# Designing an antibody Fv against sulfurtransferase TusA

The target is sulfurtransferase TusA from Pseudomonadota.

Target sequence: MTDTPLPVPAGDIAVADTWDAGDMGCGALVSRLRRRLRAMPGQVLYMVTRDAGAPEDIPAWCRMTRNELLRYDAQAHGFWIRSRLDW

Starting Fv, numbered sequentially along each chain: VH: EVQLVQSGAEVKKPGESLKISCKGSGYTSTTARIAWVRQMPGKGLEWMGMIYLSSGLTRYSPSFQGQVTISADKSITTAYLQWSSLKASDTAMYYCARIEDPEEPYFEYWGQGTLVTVSS VL: DIVMTQTPLSSPVTLGQPASISCRSSQSLVDEDGEIYLSWLQQRPGQPPRLLIYKGSDRASGVPDRFSGSGAGTDFTLKISRVEAEDVGVYYCMQVLEQPYTFGGGTKVEIK

Predicted complex (target, then binder):
Amino acid sequence: MTDTPLPVPAGDIAVADTWDAGDMGCGALVSRLRRRLRAMPGQVLYMVTRDAGAPEDIPAWCRMTRNELLRYDAQAHGFWIRSRLDW
Amino acid sequence: EVQLVQSGAEVKKPGESLKISCKGSGYTSTTARIAWVRQMPGKGLEWMGMIYLSSGLTRYSPSFQGQVTISADKSITTAYLQWSSLKASDTAMYYCARIEDPEEPYFEYWGQGTLVTVSS
Amino acid sequence: DIVMTQTPLSSPVTLGQPASISCRSSQSLVDEDGEIYLSWLQQRPGQPPRLLIYKGSDRASGVPDRFSGSGAGTDFTLKISRVEAEDVGVYYCMQVLEQPYTFGGGTKVEIK
Repeated sequence: MTDTPLPVPAGDIAVADTWDAGDMGCGALVSRLRRRLRAMPGQVLYMVTRDAGAPEDIPAWCRMTRNELLRYDAQAHGFWIRSRLDW
Repeated sequence: EVQLVQSGAEVKKPGESLKISCKGSGYTSTTARIAWVRQMPGKGLEWMGMIYLSSGLTRYSPSFQGQVTISADKSITTAYLQWSSLKASDTAMYYCARIEDPEEPYFEYWGQGTLVTVSS
Repeated sequence: DIVMTQTPLSSPVTLGQPASISCRSSQSLVDEDGEIYLSWLQQRPGQPPRLLIYKGSDRASGVPDRFSGSGAGTDFTLKISRVEAEDVGVYYCMQVLEQPYTFGGGTKVEIK
């Protein structure tokens, strides 16, 4: 089930869903991220995470998994990720 | 709690069109996925395809690609399965099933079924 | 396509005795994160399918603990520890790892 939507910083990227991942560790983070993106092919997820490794790990993970990181906001700890179509 | 209510049984002739529905109620997610499953008389279950409610994207099993159309109307939380020209071999029970949780890809919710009978 | 093979086709069981149903997939149903994409469904006579087990071993809400799922990789088992009259029906395994999603052929559990 989805949680209460997060506030999304102002911008021109249409967001289909939001997710507050809190401070969970990288392994659990990318496992849950993978499952969420599989539910929304071609659409953008706005994810907030305070995991200290995320600013390095999420861009790398997106490249490895062929998902697109559209924007990162360090102040909000926010990532805009477009899910690939071919899951 | 999500509940799925399907449209009533149909008796049709070959060549006729048909659109059956699956209405969701209760708490529904914008990321829900809704599938259609066929059960021919006395046979097992076959996944026909699925619609991603958030985008309207549809995916079909190769066996059903081009044979049926899956669609949805998000404003009334309803998915549809339709045929442009029914065949006698389309006689079956049709179930809708729903994945509500974006992280748990399992079909927790099932409709009661719609019996479609196609005969001359 | 992932082929799902169930055995036995029919499992006549005395009330109160155990039943065991096997499901084999043509490729692993475990993703690189260790998550299992295998479900078990129950279809009682004249009723729609009902989710019993997801993620290989997790019981769905309201499912009695006499139902248990186990296995990993390509081999999965559903067990009913003590069969009751209401357990009569057809049981299906289903994979949701790759589209098209596919079902086993079903196992009919009946009272003898």

All structures and binding changes described here are computed predictions, and none has been measured in the lab.

## The heavy-chain loops around target Asp17 and Gln43

What happens when the starting design, our first parent, takes the heavy-chain swaps Y52M and S55Y in CDR-H2?

Result: Computed binding goes down, and the parent stays. Heavy-chain Tyr52 originally rests against target Ala39 and Pro41, and heavy-chain Ser55 against target Gln43. In the mutant the pose shifts, and both new side chains lie against target Ala16 and Asp17. Heavy-chain Arg33 gains a salt bridge to that aspartate, but this apparently cannot make up for the contacts lost at target Ala39, Pro41 and Gln43.

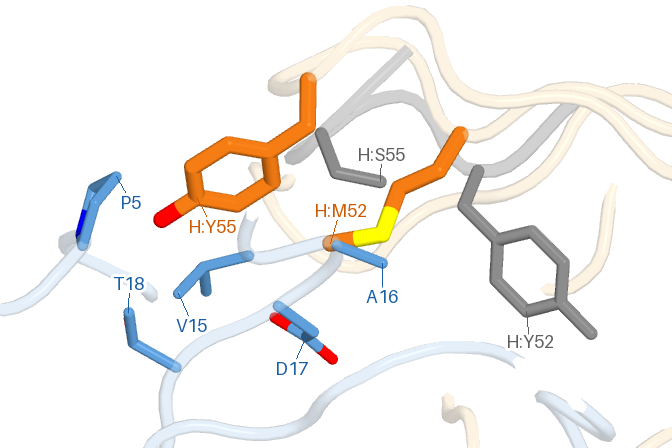
Heavy-chain Y52M and S55Y near target Ala16 and Asp17, with the old binder laid onto the new pose, old side chains in gray, new ones in orange and target residues in blue. In every panel, a dashed line is a polar contact in that particular model; the text follows the consensus of the predictions, so the two can differ.

How does a mutant fare with heavy-chain T31R in CDR-H1 and S55N in CDR-H2?

Result: It ranks far lower. In the parent, heavy-chain Thr31 touches target Asp17 and heavy-chain Ser55 touches target Gln43. An arginine might seem a natural partner for the aspartate, but the mutant cannot be placed reliably on the target. Either larger side chain may crowd its site.

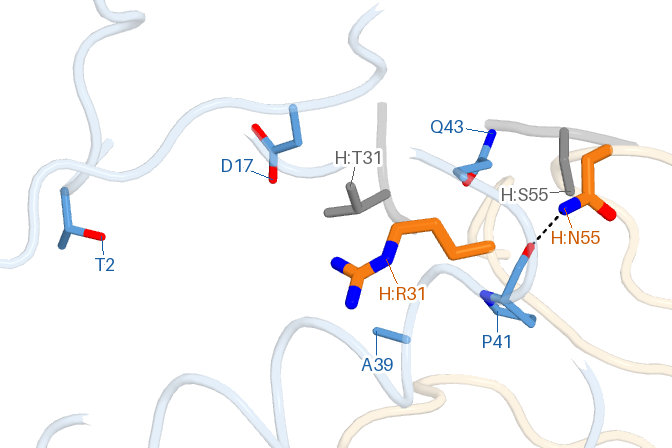
Heavy-chain T31R and S55N, with target Asp17, Ala39, Pro41 and Gln43.

What about two conservative swaps in CDR-H1, heavy-chain T31S and R33K?

Result: The predicted loss is large. Serine removes a methyl group beside target Asp17, while lysine keeps the charge beside target Ala39 but gives up arginine's flat guanidinium group. Shape may therefore matter here, although the mutant's pose is too uncertain to confirm it.

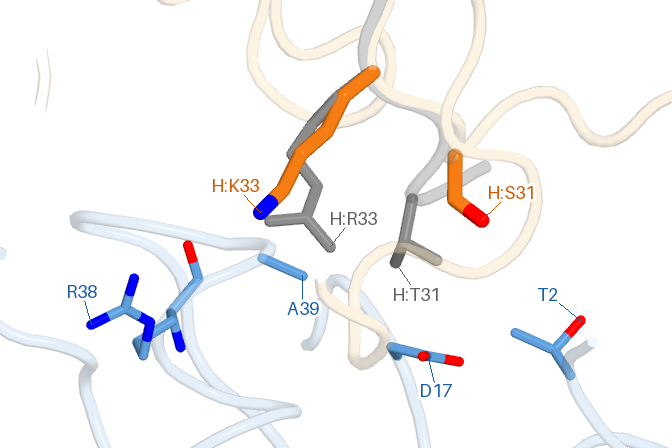
Heavy-chain T31S and R33K laid onto the parent's pose, near target Asp17, Arg38 and Ala39.

Which way do heavy-chain S54D and R59K, both in CDR-H2, move the prediction?

Result: Computed binding drops sharply, and no dependable pose emerges. In the parent, heavy-chain Ser54 hydrogen-bonds to target Gln43, and heavy-chain Arg59 to the backbone of target Leu85. Aspartate brings charge into a neutral contact and lysine has a shorter reach, so either could be responsible.

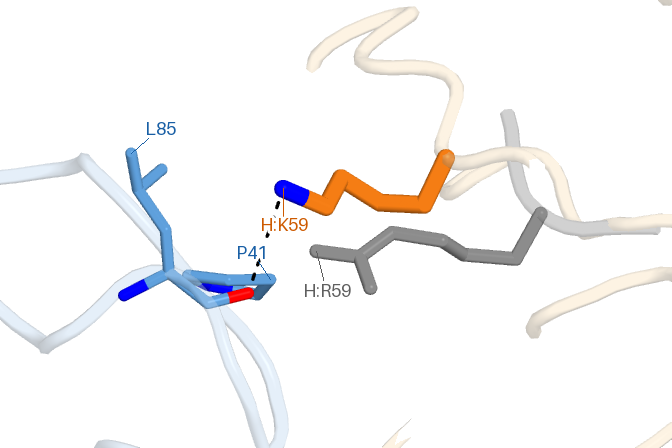
Heavy-chain R59K, with target Pro41 and Leu85.

## CDR-L3 and the target's C-terminus

What do light-chain V96G and Q99R do in CDR-L3?

Result: They are predicted to improve binding, and this mutant becomes the parent. Light-chain Gln99 has no lasting contact, whereas Arg99 hydrogen-bonds to the backbone of target Trp87. A long, positive donor plausibly suits this end of the target chain. Light-chain Val96 only grazes target Arg38, and glycine gives up that touch.

Other contacts rearrange too. A salt bridge to target Arg35 passes from light-chain Glu35 to light-chain Asp31, and heavy-chain Thr30 meets target Ala16. Heavy-chain Glu103 and light-chain Leu97 lose backbone hydrogen bonds to target Arg35 and Arg38, respectively. The gain belongs to the two swaps together.

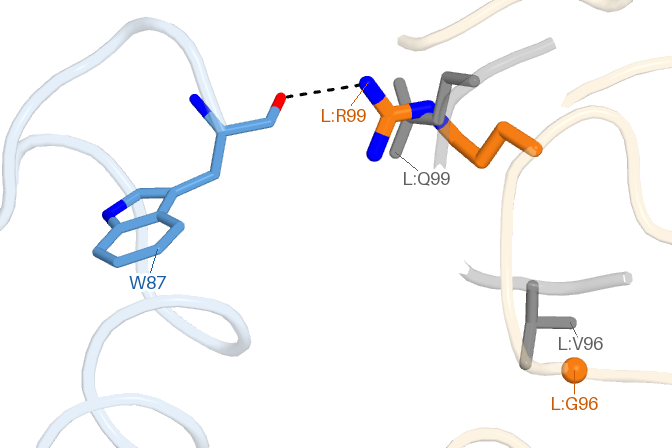
Light-chain V96G and Q99R, with target Trp87.

## Around target Ala39 and the N-terminus

How does the new parent respond to heavy-chain Y52F in CDR-H2 with E100R in CDR-H3?

Result: The pair is computed to be strongly unfavorable, leaving the pose uncertain. Phenylalanine keeps the ring that meets target Ala39 and Pro41 but lacks the hydroxyl. Heavy-chain Glu100 only brushes target Met1 and Thr2, yet reversing its charge could be costly in a loop that faces several target arginines.

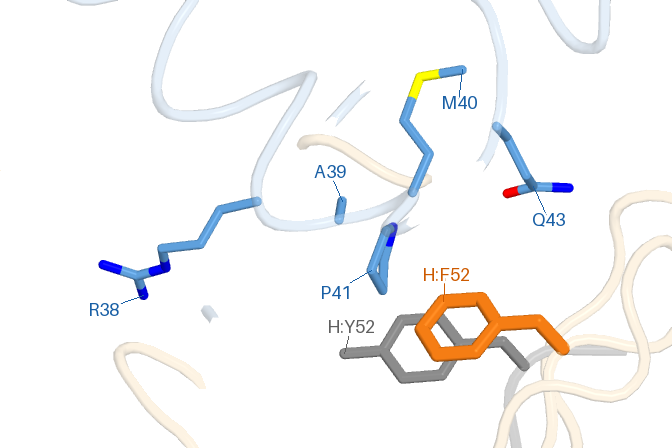
Heavy-chain Y52F, with target Ala39, Met40 and Pro41.

What if valine fills two heavy-chain positions, through R33V and Y52V?

Result: This mutant ranks far below the parent. Heavy-chain Arg33 and Tyr52 both lean on target Ala39, and the tyrosine also covers target Pro41. Short, branched valines probably cannot span the same space, though there is no reliable pose to inspect.

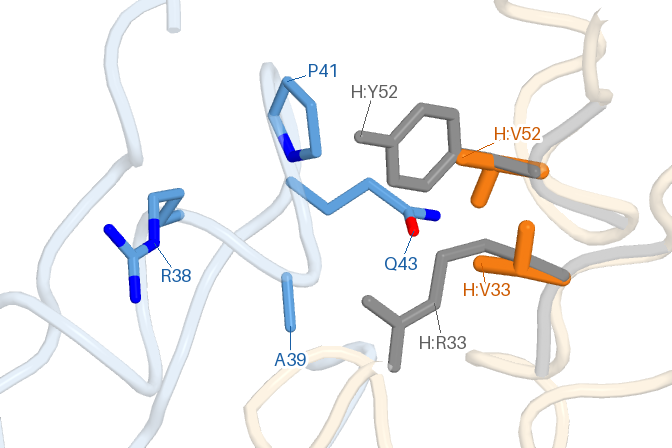
Heavy-chain R33V and Y52V laid onto the parent's pose, near target Ala39 and Pro41.

Where does a mutant with heavy-chain E100D in CDR-H3 and light-chain L97R in CDR-L3 rank?

Result: It ranks higher and becomes the parent. Heavy-chain Asp100 keeps the negative charge and a faint touch on target Met1, while losing the one on target Thr2. Light-chain Arg97 grazes target Arg38 just as leucine does. These contacts do not explain the gain.

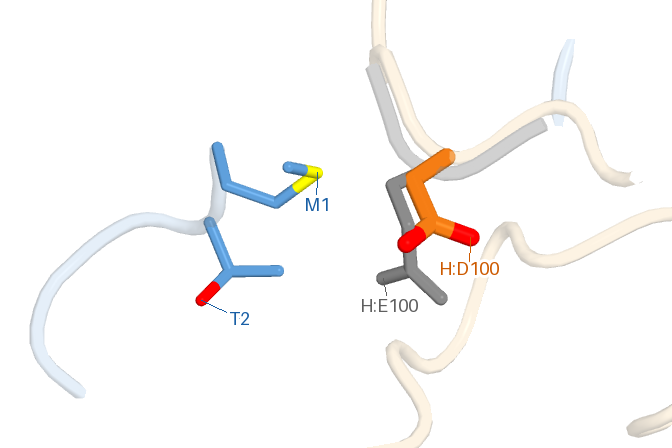
Heavy-chain E100D, with target Met1 and Thr2.

## The edges of the interface

What follows from light-chain R97L and R99Q, which restore two starting residues in CDR-L3?

Result: There is a predicted loss, so both arginines stay. Light-chain position 97 remains at the fringe of target Arg38, while light-chain Gln99 loses the hydrogen bond to the backbone of target Trp87. That bond is a plausible explanation, but the two swaps are not separated.

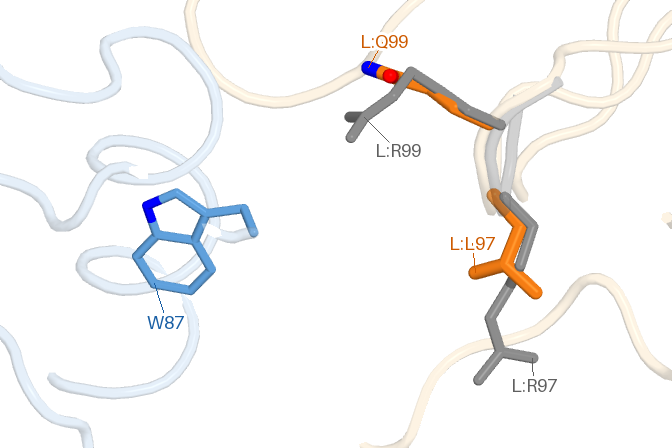
Light-chain R97L and R99Q, with target Trp87.

How do heavy-chain S29A and I34L in CDR-H1 affect the design?

Result: Computed binding goes up, and both swaps pass into the parent. Heavy-chain Ser29 just reaches target Thr2, whereas alanine has no persistent contact. Neither isoleucine nor leucine at heavy-chain position 34 holds a target contact. An effect on loop shape is possible, but the contacts offer no explanation.

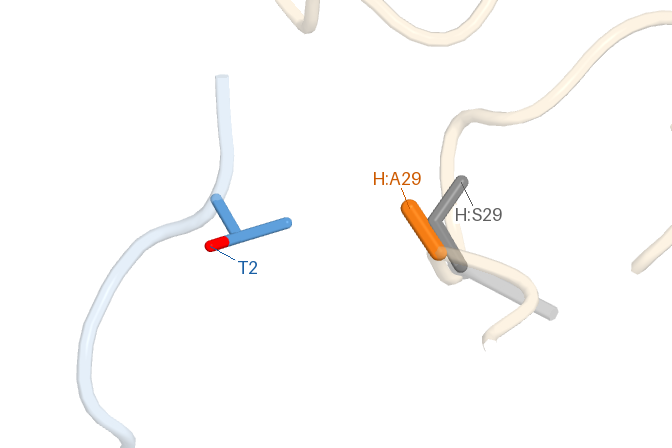
Heavy-chain S29A, with target Thr2.

## The target's arginine-rich helix

What comes of placing aromatic residues in CDR-H3 and CDR-L1, with heavy-chain E103Y and light-chain D31W?

Result: The swaps are predicted to impair binding severely, and the mutant has no trustworthy pose. In the parent, heavy-chain Glu103 forms salt bridges with target Arg32, Arg35 and Arg36, and light-chain Asp31 with target Arg34 and Arg35. Aromatic rings can stack against arginine, but here they seem unable to replace the pairing of opposite charges.

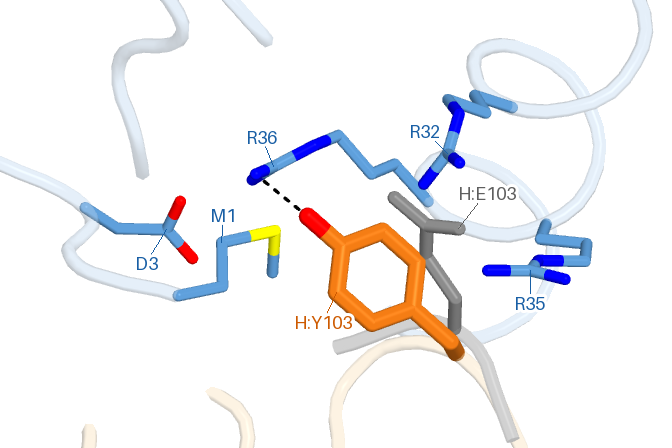
Heavy-chain E103Y, with target Arg32, Arg35 and Arg36.

## CDR-H2 beside target Pro41 and Gln43

What is the effect of heavy-chain Y52L together with light-chain D58N in CDR-L2?

Result: Computed binding falls steeply, with no clear placement on the target. Leucine is hydrophobic but lacks the flat ring that lies against target Ala39 and Pro41. Light-chain Asp58 has no stable target contact, which points toward the tyrosine swap, although losing the negative charge could also matter.

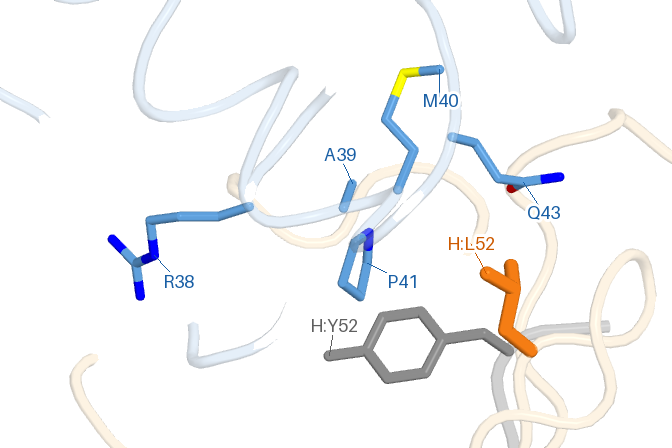
Heavy-chain Y52L laid onto the parent's pose, near target Ala39, Met40 and Pro41.

And if heavy-chain Y52L is paired with heavy-chain T31S?

Result: A large predicted loss follows here too, and the pose is unresolved. In this parent, heavy-chain Thr31 sits against target Ala39 and Met40, so both swaps alter packing on the same patch. Each has now appeared in two much lower-ranking mutants, though never alone.

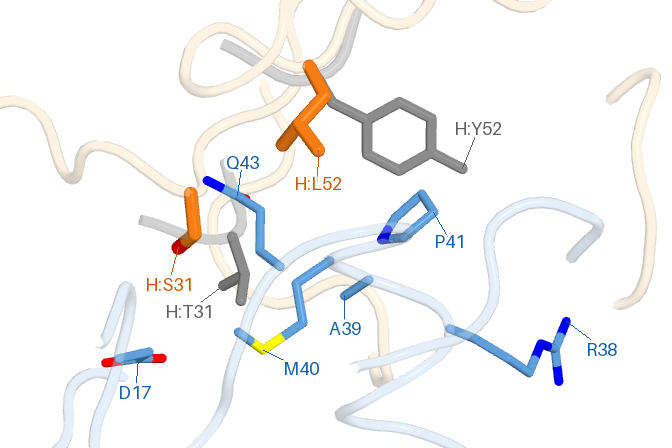
Heavy-chain T31S and Y52L laid onto the parent's pose, near target Ala39, Met40 and Pro41.

How does heavy-chain S55N fare alongside heavy-chain D101Y in CDR-H3?

Result: The combination is computed to be highly unfavorable. In the parent, heavy-chain Ser55 rests on target Gln43 and heavy-chain Asp101 skims target Met1. Asparagine may fit poorly, or tyrosine may disturb the shape and charge of CDR-H3. Without a credible pose, both remain guesses.

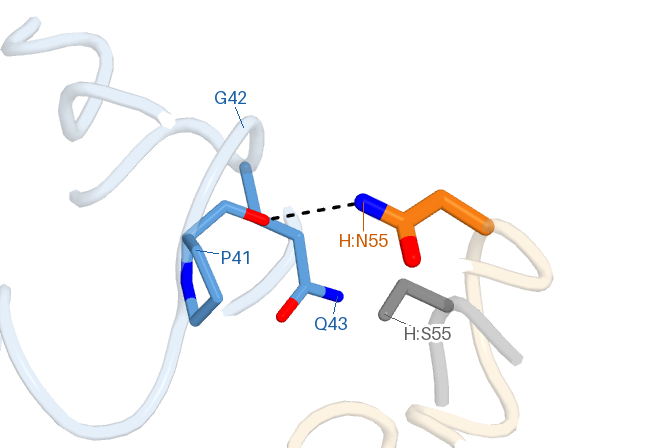
Heavy-chain S55N, with target Pro41, Gly42 and Gln43.

What happens when the neighboring serines change together, through heavy-chain S54G and S55V?

Result: Computed binding is essentially unchanged, and the parent is kept. Heavy-chain Gly54 loses serine's hydrogen bond to target Gln43, while heavy-chain Val55 preserves the packing there. Elsewhere, light-chain Tyr37 gains a hydrogen bond to target Arg38, and heavy-chain Thr30 loses contact with target Asp17. Neither serine hydroxyl seems essential in this combination.

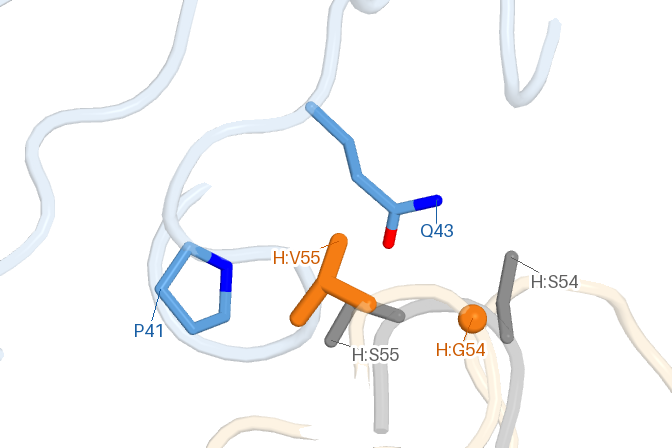
Heavy-chain S54G and S55V, with target Pro41 and Gln43.

## The whole interface

The best design carries heavy-chain S29A, I34L and E100D with light-chain V96G, L97R and Q99R. It ranks far above the start, and its interface is predicted with confidence.

Final sequence: VH: EVQLVQSGAEVKKPGESLKISCKGSGYTATTARLAWVRQMPGKGLEWMGMIYLSSGLTRYSPSFQGQVTISADKSITTAYLQWSSLKASDTAMYYCARIDDPEEPYFEYWGQGTLVTVSS VL: DIVMTQTPLSSPVTLGQPASISCRSSQSLVDEDGEIYLSWLQQRPGQPPRLLIYKGSDRASGVPDRFSGSGAGTDFTLKISRVEAEDVGVYYCMQGRERPYTFGGGTKVEIK

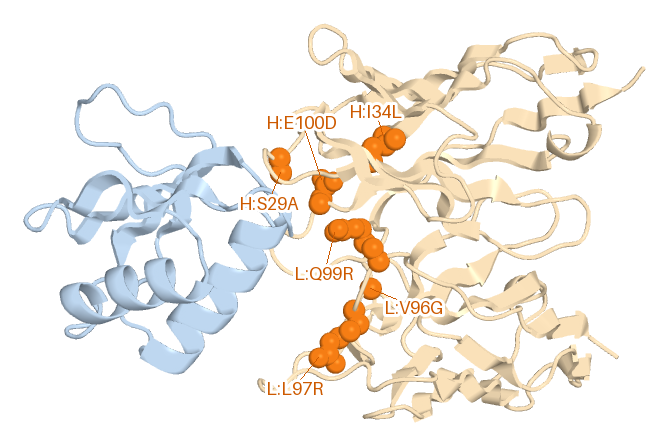
The whole final complex, with the target in pale blue, the binder in pale orange and side chains that differ from the start as orange spheres.

The predictions favor a binder that meets the target's helix, from Arg32 to Arg36, with acidic side chains. Heavy-chain Glu103 and light-chain Asp31 and Asp33 supply the salt bridges. They also favor close packing from target Ala39 to Pro41, provided by heavy-chain Thr31, the long Arg33, the aromatic Tyr52 and the hydrophobic Leu57. Every mutant lacking that tyrosine ranks lower, although each carries a second swap.

At the target's C-terminus, the favored design offers long hydrogen-bond donors, heavy-chain Arg59 and light-chain Arg99, to the backbone. Beside target Gln43, compact neutral residues appear to suit heavy-chain positions 54 and 55. Positions with little direct contact deserve attention as well, since paired swaps there bring predicted gains.

The predictions argue against replacing the acids in CDR-H3 or CDR-L1 with aromatic or positive residues, trimming the side chains around target Ala39, and putting aspartate, asparagine or tyrosine in place of the serines beside target Gln43. Because all swaps come in pairs, these preferences are inferences about the individual positions.